Designing an antibody against a bacterial NadR/Ttd14 AAA domain-containing protein

This site mixes oily side chains, acidic groups and exposed backbone. A binder has to cover the hydrocarbon while leaving the polar atoms with partners or with access to water. The target is a bacterial NadR/Ttd14 AAA domain-containing protein, possibly just one domain of it, and the binder is an antibody Fv. Every structure here, and every gain, loss or tie, is computed rather than measured.

Target sequence: MAGNLKVGVVGACGTGKSELVTRLKKRGIDAHHIAQEHSYTPHMWQIVTNPDILIYLKVSFNVSLERKNFNLTFDEFNEQLQRLRHAEAHADLIINTDSLTPDEVFEDVMTSLLEI

Starting binder: VH: QVQLVQSGAEVKKPGASVKVSCKASGYTAILDVVSWVRQAPGQGIEWMGWIIFNPVITNYAQKVQGRVTMTTDRSTSTAYMDLRSLRSDDTAVYYCARLWVYKDPSGRVKYSDEVWGQGTTVTVSS VL: DVVMTQSPLSLPVTLGQPASISCRSSQSLLLGSGNNSLNWFQQRPGQSPRRLIYKASNRASGVPDRFSGSGSGTDFTLKISRVEAEDVGFYYCMQLLNGLMTFGGGTKVEIK

Predicted structure:
Amino acid sequence: MAGNLKVGVVGACGTGKSELVTRLKKRGIDAHHIAQEHSYTPHMWQIVTNPDILIYLKVSFNVSLERKNFNLTFDEFNEQLQRLRHAEAHADLIINTDSLTPDEVFEDVMTSLLEI
Amino acid sequence: QVQLVQSGAEVKKPGASVKVSCKASGYTAILDVVSWVRQAPGQGIEWMGWIIFNPVITNYAQKVQGRVTMTTDRSTSTAYMDLRSLRSDDTAVYYCARLWVYKDPSGRVKYSDEVWGQGTTVTVSS
Amino acid sequence: DVVMTQSPLSLPVTLGQPASISCRSSQSLLLGSGNNSLNWFQQRPGQSPRRLIYKASNRASGVPDRFSGSGSGTDFTLKISRVEAEDVGFYYCMQLLNGLMTFGGGTKVEIK
Repeated sequence: MAGNLKVGVVGACGTGKSELVTRLKKRGIDAHHIAQEHSYTPHMWQIVTNPDILIYLKVSFNVSLERKNFNLTFDEFNEQLQRLRHAEAHADLIINTDSLTPDEVFEDVMTSLLEI
Repeated sequence: QVQLVQSGAEVKKPGASVKVSCKASGYTAILDVVSWVRQAPGQGIEWMGWIIFNPVITNYAQKVQGRVTMTTDRSTSTAYMDLRSLRSDDTAVYYCARLWVYKDPSGRVKYSDEVWGQGTTVTVSS
Repeated sequence: DVVMTQSPLSLPVTLGQPASISCRSSQSLLLGSGNNSLNWFQQRPGQSPRRLIYKASNRASGVPDRFSGSGSGTDFTLKISRVEAEDVGFYYCMQLLNGLMTFGGGTKVEIK
């Protein structure tokens, strides 16, 4: 495959997947957010996108609620994490977003791409 | 393997411009990063900026922001650093370094080793 | 505006003995990934720089195992377990936060 690096982004609700993908796309990077947290097919991220680099964004339950102002139960959050297990095991980069703004997540990703 | 060859030494007057090239022997990459640093006589290493080939993304050190432009020619695997409005304190050896991401024959994504050019001496004197 | 401070500035060493170089950052270099974006470079006399260590503790390809890096956050150390004649030169730490690189001032290693 000649061409550009394809980046896939997964994570539970409240991790800022869309915010990261938007920023990556503005820089010309072929980035895709993947709704793996809503899929009962563990490896959907591979089937749908098959990215060259998979980024997994982590968030704690309480921070997820604060960011999305969702009425999400802990059990529902854990179901999302369960659906994400295959992606987590195959991720090239895992970033804990709890203490990071969307801009800081983007900068950590860019730094990591320059160093991986 | 891959080697970086930089353009030859330059002598310039204050106010002129210099364009240093950094050509790689052939490789195929899905992400290609070039960093530029300089080293004034008897001094440490100072970062100038970096450029990604594809997509084209640049980031420049504040000290040279507005005076530097980094570009690429993907067809020749050559990166360029153009420094304008030269001053005597721009006298330095300028280095490029390259790091790239590629797919091996099995389709796995890998990072290359980092490779450095031999350096280009730029002398700015009145 | 990350400031990188190295010590010592000059490090005379005896062949076969260990050497240790310290690097301090004005800001934490710990990323959300858990990696520290701290690198060590060697520059032998008359040569281009060479990366020795990346992500604080990982040796670059072809770097002898007598070189090791340690530390996290703001305080980092490069160690040479047994100095060889070829280790003479300058050593630099370098950080990469927010797409901006900052080198330390350097440490000259020389044989006494």

H: and L: mark the antibody's heavy and light chains, each numbered sequentially, and residues without a prefix belong to the target. Each design adds mutations to the running best and is compared with it. The starting binder is the first running best.

Design 1. Q: What does L:L31V/L:L96F do? L:L31, in CDR-L1, rests on the helix residues D108 and T111, while L:L96, in CDR-L3, covers T111, L114 and E115. A: The modelled interface deteriorates sharply. No reliable pose emerges, so new contacts cannot be read. Shortening one leucine while enlarging the other may spoil the fit against the helix, but their effects cannot be separated.

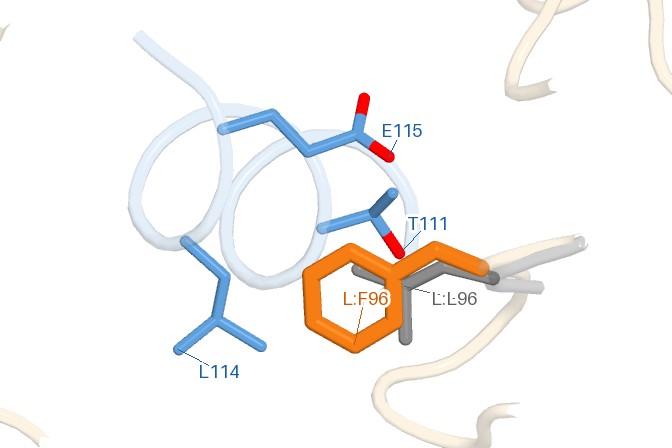
L:L96F overlaid on the earlier pose beside T111, L114 and E115, with the old side chain gray, the new one orange and target residues blue. Dashes in these pictures mark polar contacts in a single prediction; the discussion ignores those that don't recur across predictions.

Design 2. Q: How does L:L31K/L:S33W fare? L:L31 lies on D108 and T111, and nearby L:S33 grazes L93, I94 and I95. A: It is predicted to bind far more weakly, with no dependable placement on the target. Lysine could in principle pair with D108, but losing the leucine's shape or crowding the loop with tryptophan may outweigh that.

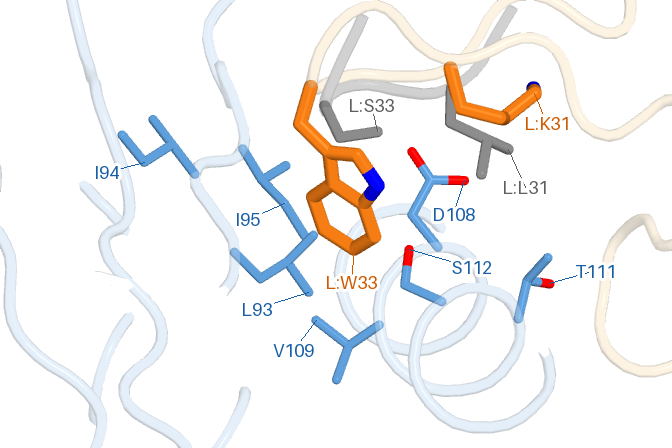
L:S33W and L:L31K overlaid on the earlier pose, near L93, I94, I95, D108 and T111.

Design 3. Q: What follows from L:S37R/L:L96S? L:S37, in CDR-L1, hydrogen-bonds to E115, and L:L96 covers T111, L114 and E115. A: The pair is expected to hurt badly. The arginine only brushes E115, and the new serine makes no lasting contact. The pose shifts, L:M101 meets I116, and the hydrogen bonds from H:I30 to L5 and from H:N54 to N4 disappear. Lost packing may be responsible, and no salt bridge forms to compensate.

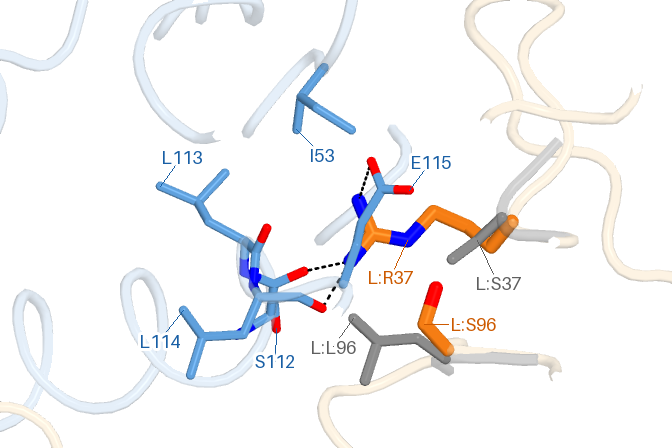
L:S37R and L:L96S near L114 and E115, with the old binder overlaid on the new pose.

Design 4. Q: What about H:I30F/H:L31T/H:V33S/H:I57L? In CDR-H1, H:I30 touches G3, L5 and D52 and shares a backbone hydrogen bond with L5, H:L31 touches L5, and H:V33 meets L114. In CDR-H2, H:I57 lies against R27 and I29. A: Predicted binding is much worse, and the pose is uncertain. Reshaping so much nonpolar surface at once is a plausible cause, though no single mutation can be blamed.

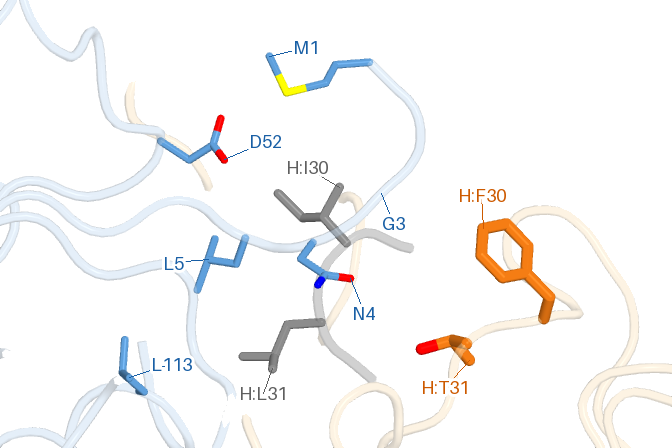
H:I30F and H:L31T overlaid on the earlier pose, near G3, N4, L5, D52 and L113.

Design 5. Q: What is the effect of H:Y102M, at a CDR-H3 position with no stable target contact? A: The modelled interface improves, and this becomes the running best. Methionine makes no stable contact either. Neighbouring H:K103 trades its salt bridge with D52 for packing and a hydrogen bond to that residue's backbone. H:N54 leaves N4 and replaces H:I30 as the backbone partner of L5. The effect may work through loop shape, but the contacts do not explain it.

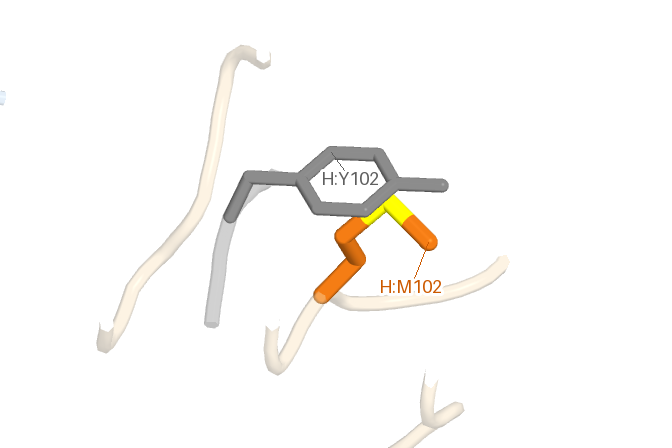
H:Y102M, with no target residue near enough to be drawn.

Design 6. Q: How does H:E114L/L:L97Y compare? H:E114, in CDR-H3, has no regular target partner, and L:L97, in CDR-L3, just reaches T111. A: Predicted binding is essentially unchanged, so the running best stays. Neither new side chain engages the target, which suggests that the added hydrophobic surface goes unused. The hydrogen bond from L:S37 to E115 and some packing on I116 are lost without evident cost.

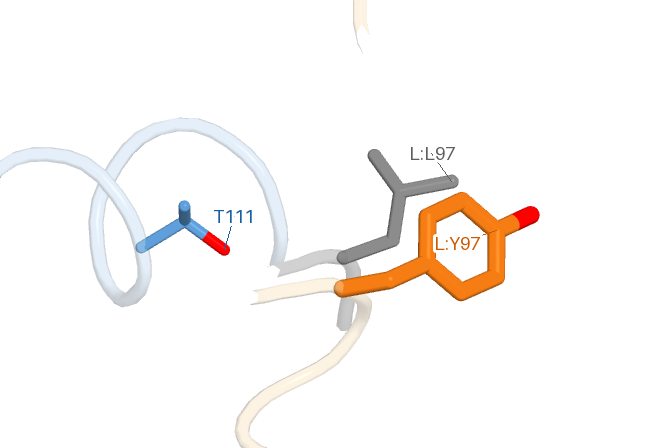
L:L97Y beside T111.

Design 7. Q: What happens with H:L31F/H:V101Y? H:L31 rests on L5, and H:V101, in CDR-H3, hardly reaches L113. A: This design is predicted to bind more tightly and becomes the running best. H:F31 spans L5 and L113. H:Y101 lies against L5, I53 and L113 and hydrogen-bonds to the L113 backbone. H:I30 and H:N54 recover their original hydrogen bonds, and framework residue H:R74 bonds to the G3 backbone. The rings probably fill out a hydrophobic patch, with tyrosine also offering a polar partner, but the credit belongs to the pair.

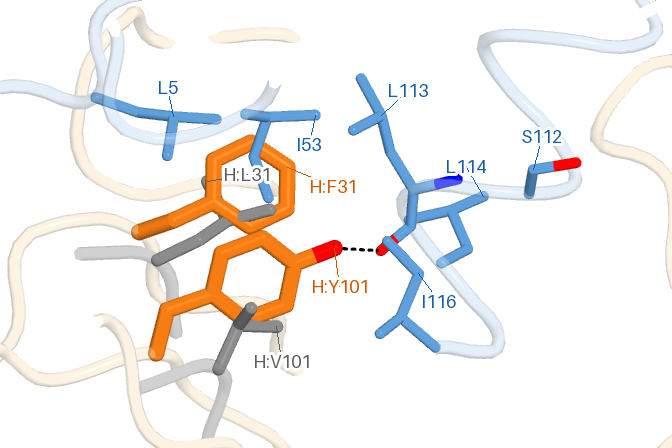
H:V101Y and H:L31F beside L5, I53 and L113.

Design 8. Q: What comes of H:L99Y/L:S33T/L:L97I/L:G99M? Each old residue makes only glancing contact: H:L99 (CDR-H3) with L114, L:S33 with L93 to I95, L:L97 with T111, and L:G99 (CDR-L3) with E107 and T111. A: The set is predicted to improve binding and is carried forward. H:Y99 covers E115 and I116, L:T33 settles on I95, and L:I97 still only skims T111. L:M99 reaches M110 and L114, and its backbone hydrogen-bonds to T111. Framework residue L:R51 also meets I116. Turning light touches into fuller packing probably helps, though no mutation is tested alone.

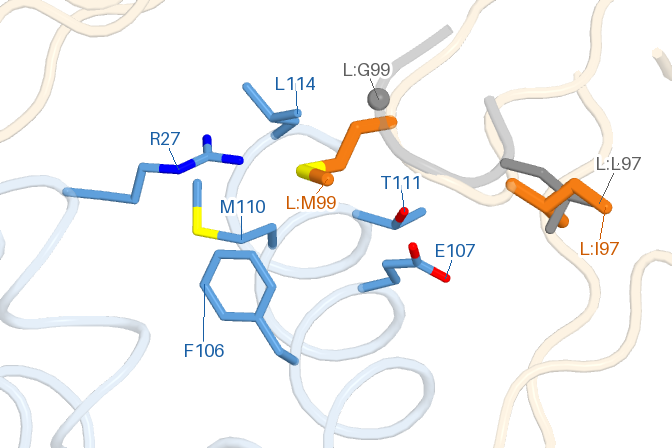
L:G99M and L:L97I near E107, M110, T111 and L114.

Design 9. Q: Where does H:Y99L/L:N98K lead? H:Y99 covers E115 and I116, while L:N98, in CDR-L3, now only grazes E107 and T111. A: The modelled interface holds level, and neither mutation is kept. The restored leucine touches I116, where H:Y111 gains contact and L:R51 loses it. The lysine lies against E107 without a salt bridge. H:Y99 thus seems dispensable, unless the lysine offsets its loss.

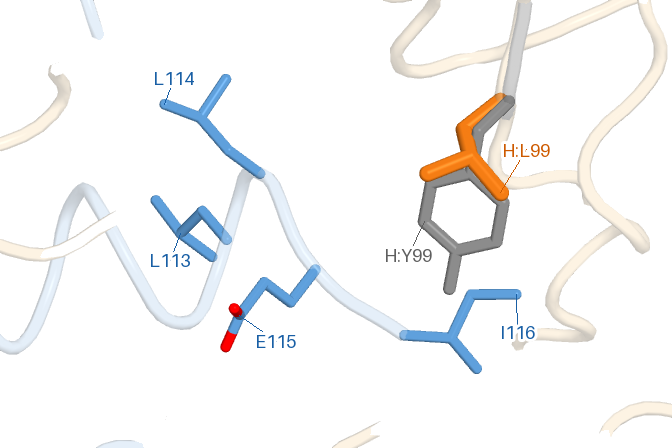
H:Y99L beside L114, E115 and I116.

Design 10. Q: What does H:A29Y/H:Y101V do? H:A29, in CDR-H1, brushes A2 and G3. H:Y101 covers L5, I53 and L113 and bonds to the L113 backbone. A: The design is predicted to bind worse and is set aside. Neither new residue holds a target contact. H:I30 lets go of G3 and L5, although H:N54 bonds to their backbone and H:F31 reaches I53. Removing H:Y101 is a likely cause, but the added bulk at H:Y29 may contribute.

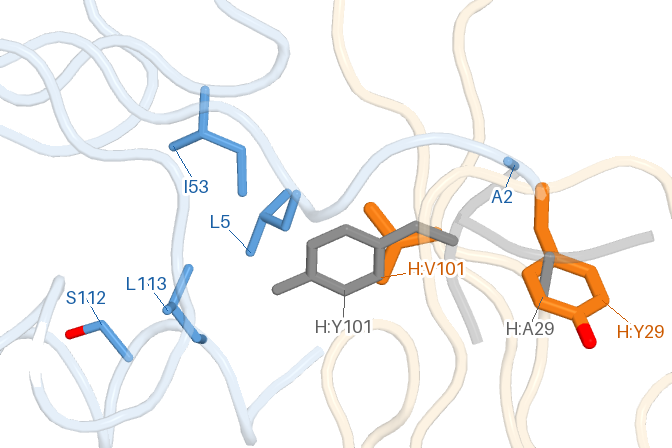
H:Y101V and H:A29Y near A2, L5, I53 and L113.

Design 11. Q: How does H:I52E/H:Y99R/L:T33A/L:S37P fare? H:I52, in CDR-H2, touches L114, H:Y99 covers E115 and I116, L:T33 meets I95, and L:S37 hydrogen-bonds to E115. A: These mutations are predicted to impair binding severely, and no credible pose remains. Charges beside L114 and I116 may be costly to bury, and proline may distort CDR-L1. The individual effects are unresolved.

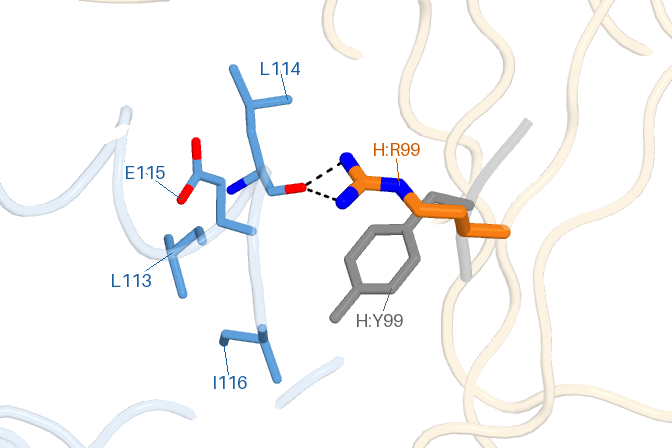
H:Y99R overlaid on the earlier pose beside L114, E115 and I116.

Design 12. Q: What does L:L96Y do alone? The leucine covers T111, L114 and E115, and its backbone bonds to T111. A: It is expected neither to help nor to hurt, and the running best stands. Tyrosine keeps the packing on T111 and hydrogen-bonds to E115, while L:S37 loses its bond there. H:Y99 moves from I116 to L114, which H:I52 leaves. These exchanges seem to balance, and a ring at this position is apparently not enough to explain design 1.

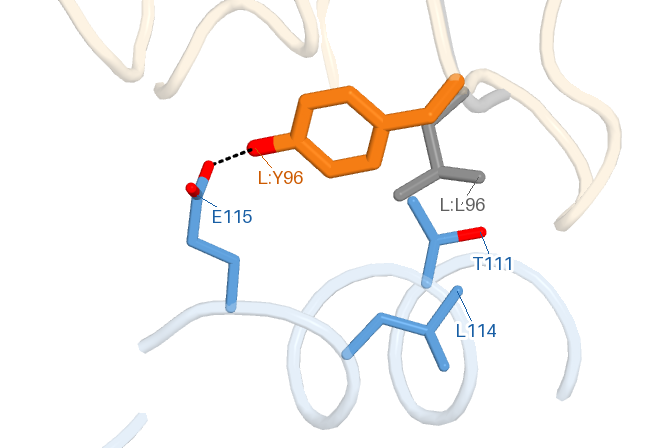
L:L96Y beside T111, L114 and E115.

Design 13. Q: What follows from L:L31F/L:T33L/L:S37T/L:L96W? L:L31 rests on D108 and T111, L:T33 touches I95, and L:S37 bonds to E115. L:L96 covers T111, L114 and E115, with a backbone bond to T111. A: The modelled interface deteriorates greatly. L:W96 covers the same residues and bonds to E115, but no longer to T111. L:F31 keeps only D108, L:L33 shifts to I94, and L:T37 loses contact. L:G32 also loses its backbone hydrogen bonds to N96 and D108, suggesting that the bulkier residues unseat CDR-L1.

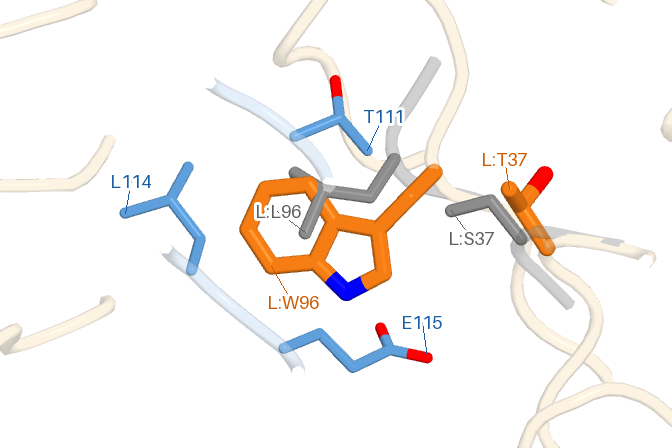
L:L96W and L:S37T beside T111, L114 and E115.

Design 14. Q: What about H:F31A/H:V33I/H:P55D/L:Y54Q? H:F31 spans L5 and L113, H:V33 meets L114, H:P55 (CDR-H2) lies on G28 and I29, and framework residue L:Y54 touches I116. A: Predicted binding stays about the same, and the set is not kept. H:I33 and L:Q54 retain the old contacts, H:A31 only skims L5, and H:D55 disengages. H:I30 and H:N54 lose their hydrogen bonds to L5 and N4. H:F53 gains packing on L5, I29 and L113, perhaps standing in for the missing ring.

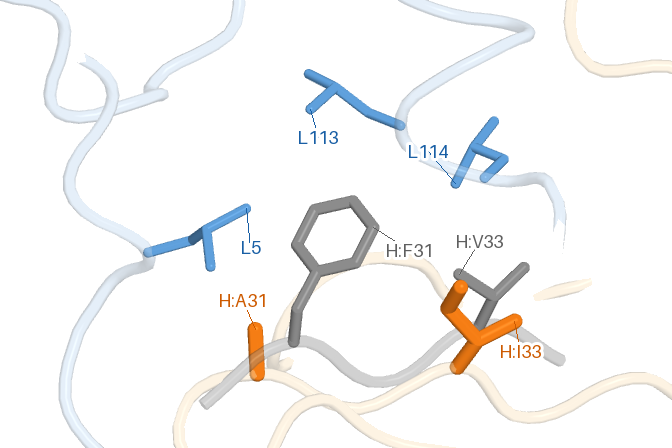
H:F31A and H:V33I near L5, L113 and L114.

The overall best is design 8, which carries H:L31F/H:L99Y/H:V101Y/H:Y102M/L:S33T/L:L97I/L:G99M. It is predicted to bind far better than the starting binder, and its interface is modelled with confidence.

Final binder: VH: QVQLVQSGAEVKKPGASVKVSCKASGYTAIFDVVSWVRQAPGQGIEWMGWIIFNPVITNYAQKVQGRVTMTTDRSTSTAYMDLRSLRSDDTAVYYCARYWYMKDPSGRVKYSDEVWGQGTTVTVSS VL: DVVMTQSPLSLPVTLGQPASISCRSSQSLLLGTGNNSLNWFQQRPGQSPRRLIYKASNRASGVPDRFSGSGSGTDFTLKISRVEAEDVGFYYCMQLINMLMTFGGGTKVEIK

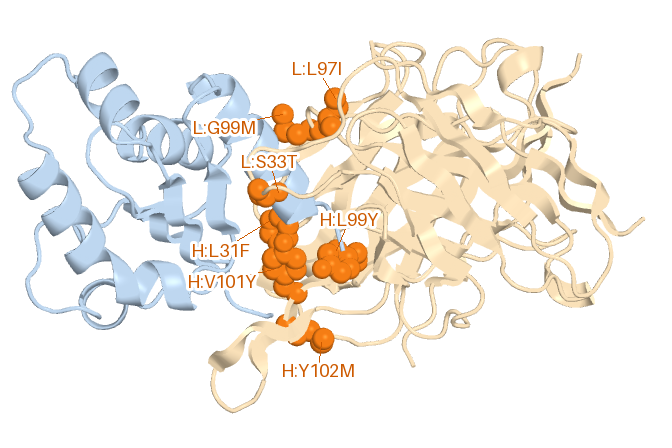
The whole final complex, with the target pale blue, the binder pale orange and side chains that differ from the start as orange spheres.

What does this target want? The predictions favor aromatic cover over L5, I53 and L113, especially H:Y101 with its hydrogen bond to the target backbone, while H:F31 appears more replaceable. They favor nonpolar side chains around M110 and L114, supplied by H:V33, H:W50, H:I52 and L:M99, and leucine or tyrosine at L:96 against T111. H:M102 is favored too, despite lying outside the contact surface.

At the edges, the best model has H:I30 bonded to the L5 backbone, H:K103 paired with D52, and L:G32 bonded to N96 and D108. The predictions favor keeping CDR-L1 close to its original form, with leucine at L:31 and small polar residues at L:33 and L:37. Every design that replaces L:L31 or L:S37 is predicted to bind far worse, although always with other mutations present. They argue against crowding that loop, placing charge beside L114, or counting on a basic side chain to help merely because an acidic one is nearby.